Client: The target is a halobacterial output domain-containing protein from Halobacteriales, possibly just one domain of it: MSEMAESATRVVLSYDPAGIDEVSRFWVEDELGSDDVAEHLRDAHGTLAEGDAVEEFVSKGCGVPVSVTLRVERVDGGAEIGNETAINVRPWD

The starting antibody Fv is: VH: QVQLQQPGAELVKPGASVKLSCKASGYDPDPPFTNWVKQRPGQGLEWIGNILPVNGETNYNERFKSKATLTVDTSSSTAYMQLSSLTSDDSAVYYCARAVSPMFDFEYWGQGTLVTVSA VL: EIVMTQAAPSVPVTPGESVSISCRSSKSLDHRYGLRFLYWFLQRPGQSPQLLIYRAKRRASGVPDRFSGSGSGTAFTLRISRVEAEDVGVYYCLQVYDGVLTFGAGTKLELK

What does the site look like?

Consultant: Numbering is sequential along each chain; binder residues carry VH or VL, and all others are the target's. VH covers helical W27 and pairs VH E57 with K60. Both chains meet the C62–G63 loop, while VL R55, VL K57 and VL R58 form salt bridges with an acidic patch of E31, D36 and E39. All structures and binding effects here are computed estimates, untested by experiment.

Client: What does VH S101Y + VL V96R do?

Consultant: VH S101 rests on target W27, and VL V96 on G63. The candidate is predicted to destabilize the complex, so the start remains the parent sequence. No reliable pose emerges; crowding by the larger side chains is only a guess.

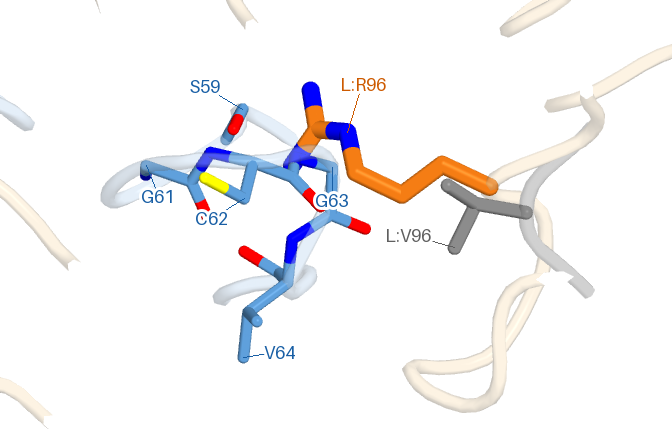
VL V96R is overlaid on the earlier pose near target S59 and G61–V64, with the old side chain gray, the new orange and target residues blue. In every panel, a dashed line is a polar contact in that particular model; some don't hold up in repeat predictions, and the text doesn't count them.

Client: And VH S101L + VL R58H?

Consultant: The serine lies against W27, and the arginine pairs with D36 and E39. The score is essentially unchanged, so neither mutation is kept. VH L101 grazes D30, and VL H58 hydrogen-bonds to D36. VL G99 gains a backbone hydrogen bond with C62 while VL R55 loses its D36 salt bridge, so gains and losses may cancel.

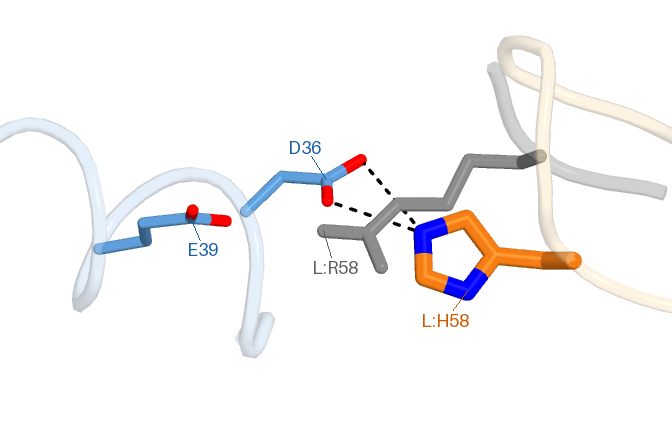
VL R58H is shown with target D36 and E39.

Client: What about VH M103P + VL R32L?

Consultant: The methionine brushes E31 and S34, and the arginine brushes H40. This is a predicted gain and becomes the parent sequence. VH P103 only skims D30, and VL L32 skims F57, but VH P102 now also meets F26 and D30, and VH F106 reaches C62. Proline may shape CDR-H3 favorably, though either mutation could be responsible.

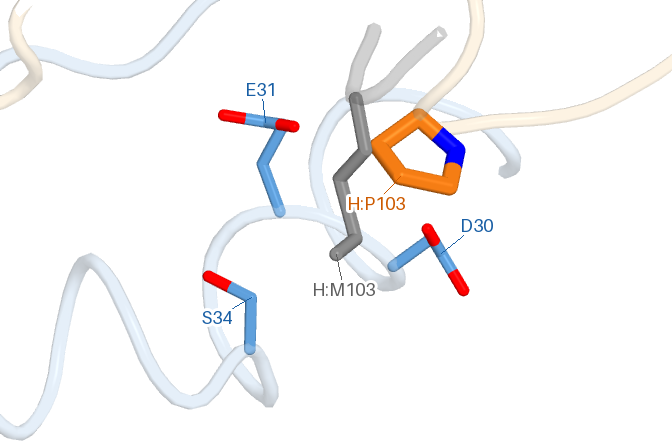
VH M103P is shown with target D30, E31 and S34.

Client: How does VL R58H + VL V96A fare?

Consultant: Here the arginine forms a salt bridge with D36, and the valine sits on G63. The candidate is predicted to bind more tightly, and both mutations carry forward. VL H58 hydrogen-bonds to D36, while VL A96 lightly touches C62 and G63. The histidine appeared earlier in a neutral pair, hinting that alanine helps by giving the target loop room.

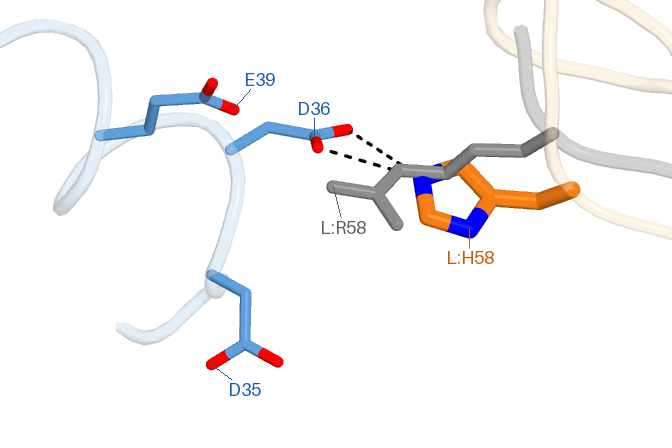
VL R58H appears beside target D35, D36 and E39.

Client: What happens with VL Y33I + VL A96F?

Consultant: The tyrosine lies against target F57 and P65; the alanine skims C62 and G63. The pair is inferior by the score and is dropped. VL I33 keeps only F57, VL F96 presses on C62 and G63, and the contacts of VH F106 with C62 and VL L35 with V37 disappear. Either the missing tyrosine ring or bulk at the loop could be the cost.

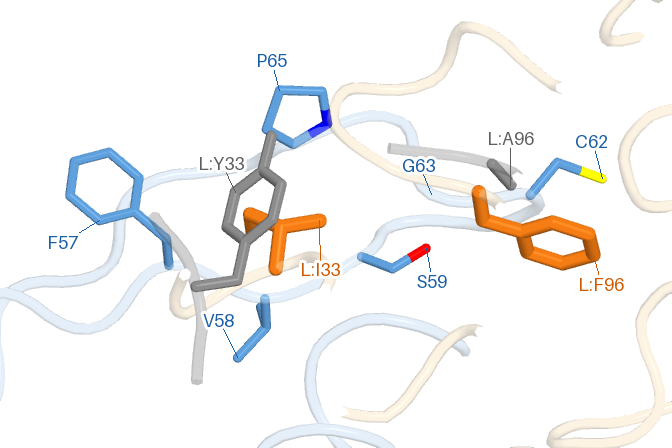
VL Y33I + VL A96F is shown with target F57, C62, G63 and P65.

Client: And VH P102G + VH E107D?

Consultant: The proline nestles against F26, W27 and D30; the glutamate has no consistent target contact. The predicted loss is large, and the parent sequence stands. The pose is uncertain, but glycine plausibly removes a nonpolar surface and loosens CDR-H3.

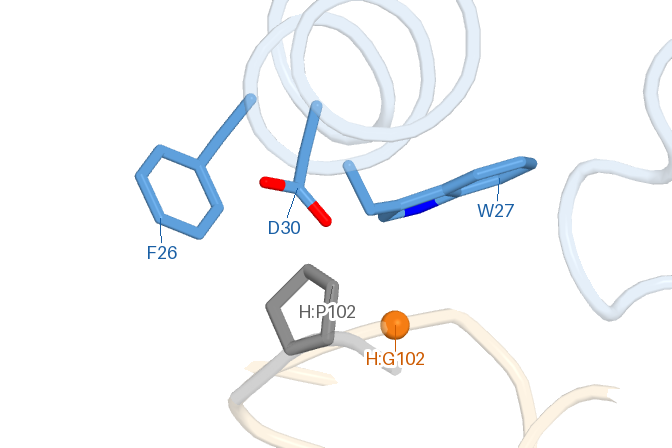
VH P102G is shown with target F26, W27 and D30.

Client: What of VH D105K + VL F37N?

Consultant: The aspartate contacts W27 and hydrogen-bonds to the C62 backbone; the phenylalanine covers S59 and G63. The candidate is predicted to bind far more weakly and is discarded. VH K105 finds no steady partner, VL N37 hardly reaches S59 and G63, and VL H58 loses its D36 hydrogen bond. Removing a hydrogen-bond acceptor and an aromatic face probably loosens the hold on the loop.

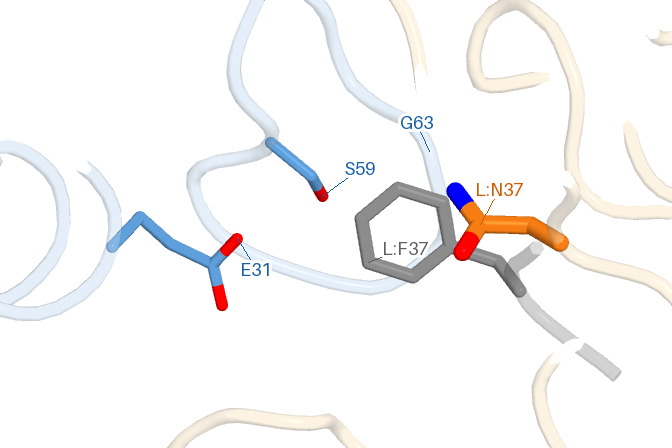
VL F37N is shown with target E31, S59 and G63.

Client: How about VL Y33F + VL G34A?

Consultant: The tyrosine contacts F57 and P65, and the glycine grazes H40. The score is about level, leaving the parent sequence in place. VL F33 keeps both partners and adds V58 and G63, while VL A34 settles against H40. The hydroxyl seems dispensable here, yet the extra contacts bring no predicted benefit.

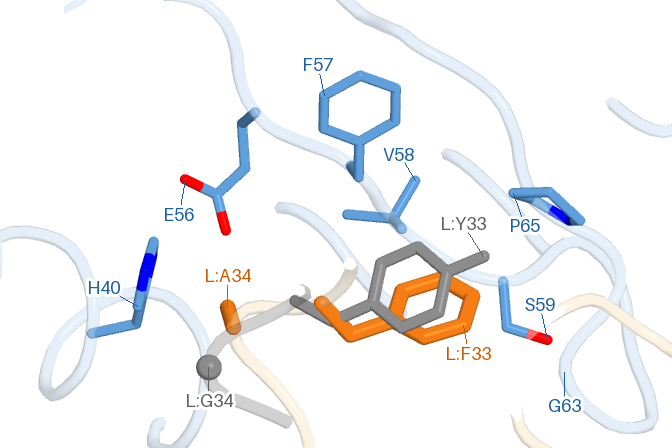
VL Y33F + VL G34A is shown with target H40, F57, V58, G63 and P65.

Client: What does VH P102G + VL L101G do?

Consultant: The proline sits against F26, W27 and D30, and the leucine just reaches C62. The pair is predicted to destabilize the complex greatly and is not kept. There is no dependable pose to interpret, though VH P102G is now common to two large losses.

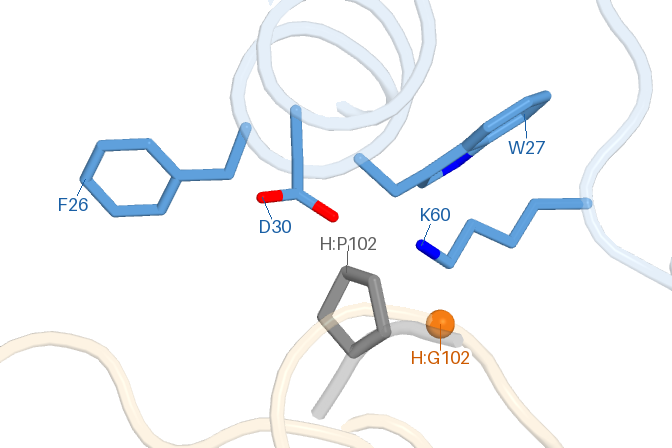
VH P102G appears beside target F26, W27, D30 and K60.

Client: And VH L52M + VH S101I?

Consultant: The leucine has no lasting target contact, and the serine now only brushes F26 and W27. This candidate is predicted to stabilize the complex and becomes the parent sequence. VH M52 grazes S24 and K60, and VH I101 grazes W27. Such faint contacts do not explain the gain.

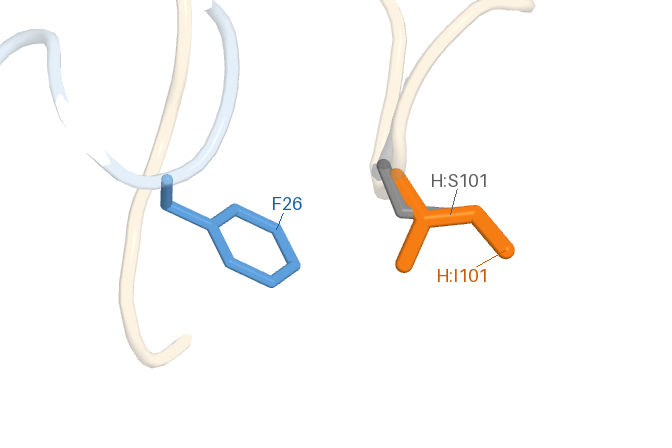
VH S101I is shown with target F26.

Client: What about VH P103S + VL F37N?

Consultant: The proline skims W27 and D30, and the phenylalanine covers S59 and G63. The result is far inferior by the score and is set aside. VH S103 gains a hydrogen bond to E31, but VL N37 makes only glancing contact, and VH A99 and VH D105 come off W27. Both candidates with VL F37N fare badly, suggesting the ring matters, though a looser CDR-H3 may contribute.

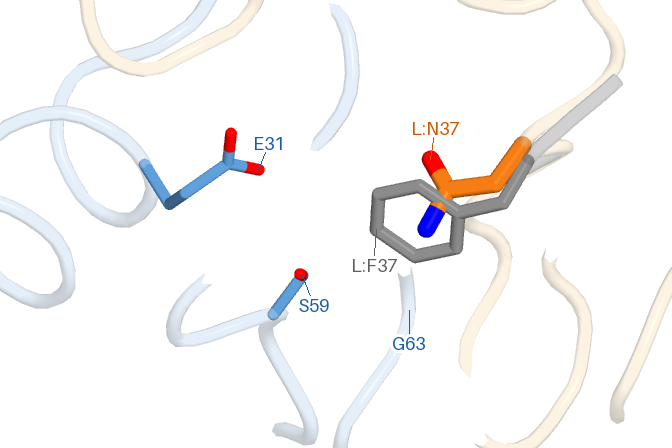
VL F37N appears beside target E31, S59 and G63.

Client: How does VH I101Y + VH P102M fare?

Consultant: The isoleucine brushes W27, beside the proline on F26, W27 and D30. Binding is predicted to be much weaker, so the parent sequence stays. No trustworthy pose results; perhaps this helix face cannot accommodate the larger residues, or CDR-H3 needs proline's restricted backbone.

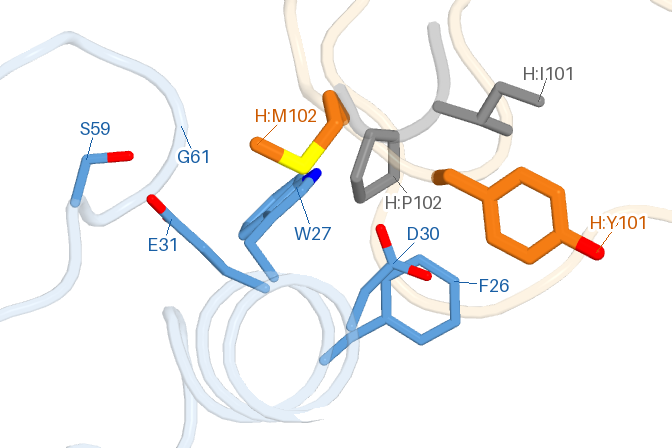
VH I101Y + VH P102M is shown with target F26, W27, D30 and E31.

Client: And VL Y33F + VL H58Y?

Consultant: The tyrosine rests on F57 and P65, and the histidine hydrogen-bonds to D36. This is a predicted loss, and neither mutation is retained. VL Y58 preserves the D36 bond, while VL F33 keeps F57 but trades P65 for H40 and E56. Since VL Y33F was tolerated in another pair, suspicion leans toward VL H58Y, although its contacts offer no explanation.

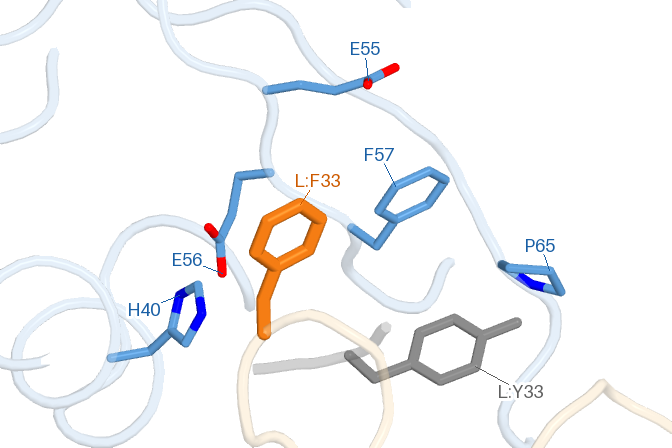
VL Y33F is shown with target H40, E56, F57 and P65.

Client: What happens with VL L35V + VL G99D?

Consultant: The leucine lies across E31, D36 and V37, and the glycine shares a backbone hydrogen bond with G63. A large predicted loss rules the pair out. The pose is unresolved; valine may fall short of the helices, or aspartate may crowd the closely approaching backbones.

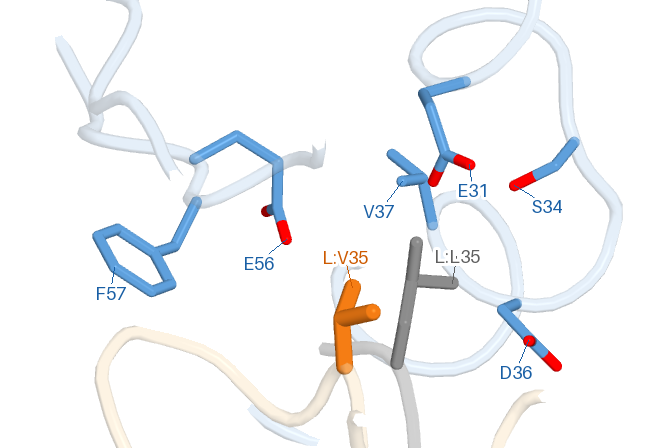
VL L35V is shown with target E31, S34, D36 and V37.

Client: What of VH D105K + VL Y33P?

Consultant: The aspartate engages W27 and the C62 backbone, and the tyrosine meets F57 and P65. The candidate is predicted to destabilize the complex severely and is dropped. It cannot be placed reliably. Lysine cannot accept a hydrogen bond as aspartate's side chain does, and proline may distort CDR-L1, so both are suspects.

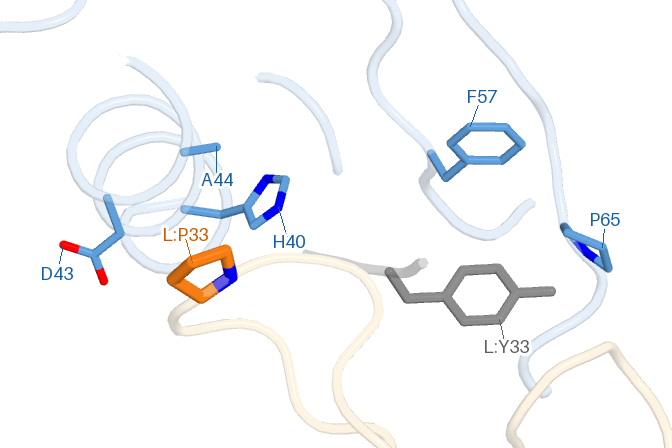
VL Y33P is overlaid on the earlier pose near target H40, F57 and P65.

Client: How about VL G34Q + VL A96I?

Consultant: The glycine lightly touches D36, H40, E56 and F57, as the alanine does C62 and G63. The pair is predicted to bind more weakly, so the parent sequence holds. VL Q34 has no stable partner, and VL I96 presses on G63. VL L32 gains contacts around H40, but VH D105 leaves W27 and VL Y33 leaves P65, suggesting that added bulk shifts the fit.

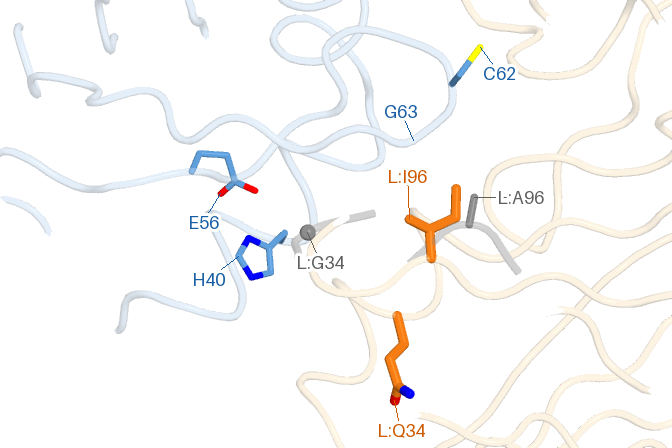
VL G34Q + VL A96I is shown with target H40, E56, C62 and G63.

Client: And VH I101L + VH P102I?

Consultant: The isoleucine grazes W27, and the proline fits against F26, W27 and D30. The candidate is far inferior by the score and is not adopted. VH L101 still grazes W27. VH I102 keeps W27 but exchanges F26 and D30 for E31 and S59–G61, while VH A99 and VH D105 lose W27. Hydrophobicity alone apparently cannot replace proline's shape.

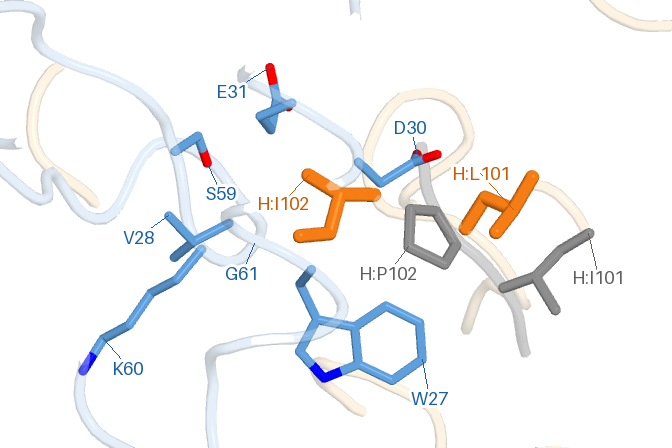
VH I101L + VH P102I is shown with target W27, D30, E31 and S59–G61.

Client: What does VH N55G + VH P102M do?

Consultant: The asparagine just reaches V23, and the proline contacts F26, W27 and D30. The predicted loss is large, and the parent sequence is unchanged. No credible pose is available, but the earlier pattern makes the missing proline the likelier cause.

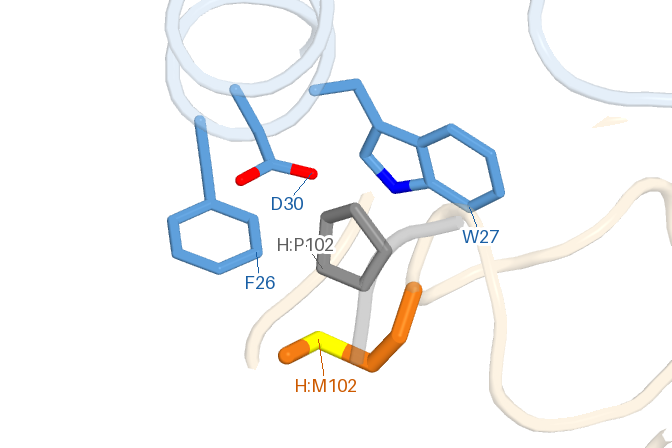
VH P102M is shown with target F26, W27 and D30.

Client: Where does that leave the design?

Consultant: The best design carries VH L52M + VH S101I + VH M103P + VL R32L + VL R58H + VL V96A and is predicted to bind far more tightly than the start: VH: QVQLQQPGAELVKPGASVKLSCKASGYDPDPPFTNWVKQRPGQGLEWIGNIMPVNGETNYNERFKSKATLTVDTSSSTAYMQLSSLTSDDSAVYYCARAVIPPFDFEYWGQGTLVTVSA VL: EIVMTQAAPSVPVTPGESVSISCRSSKSLDHLYGLRFLYWFLQRPGQSPQLLIYRAKHRASGVPDRFSGSGSGTAFTLRISRVEAEDVGVYYCLQAYDGVLTFGAGTKLELK

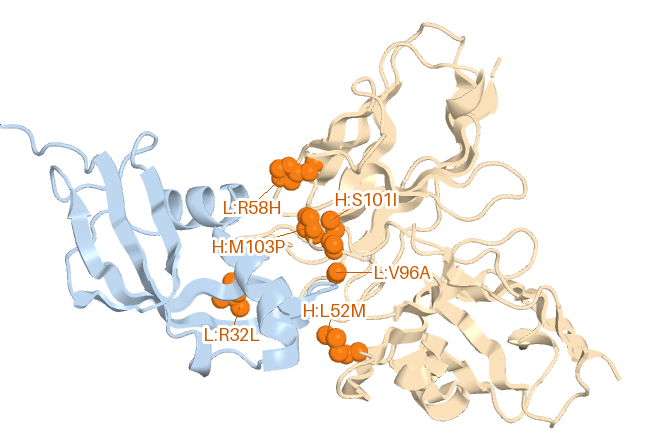
The final complex shows the target in pale blue and the binder in pale orange, with side chains that differ from the start as orange spheres.

Client: What does this target want from a binder?

Consultant: The mutations come in pairs, so individual preferences are inferences. On the helix bearing F26, W27 and D30, the predictions favor a compact, rigid CDR-H3, above all VH P102, with VH P103 beside it and VH P32 and VH A99 also against W27.

Around the C62–G63 loop, they favor a hydrogen-bond acceptor at VH D105, an aromatic face at VL F37, and small residues at VL A96 and probably VL G99. An aromatic ring at VL 33 suits target F57 and P65, and nonpolar VL L35 reaches V37. The acidic patch keeps salt bridges with VL R55 and VL K57, while a hydrogen bond from VL H58 suffices at D36.

The predictions argue against replacing VH P102, reversing the charge of VH D105, removing the aromatic rings at VL 33 or VL 37, and adding bulk at VL 96.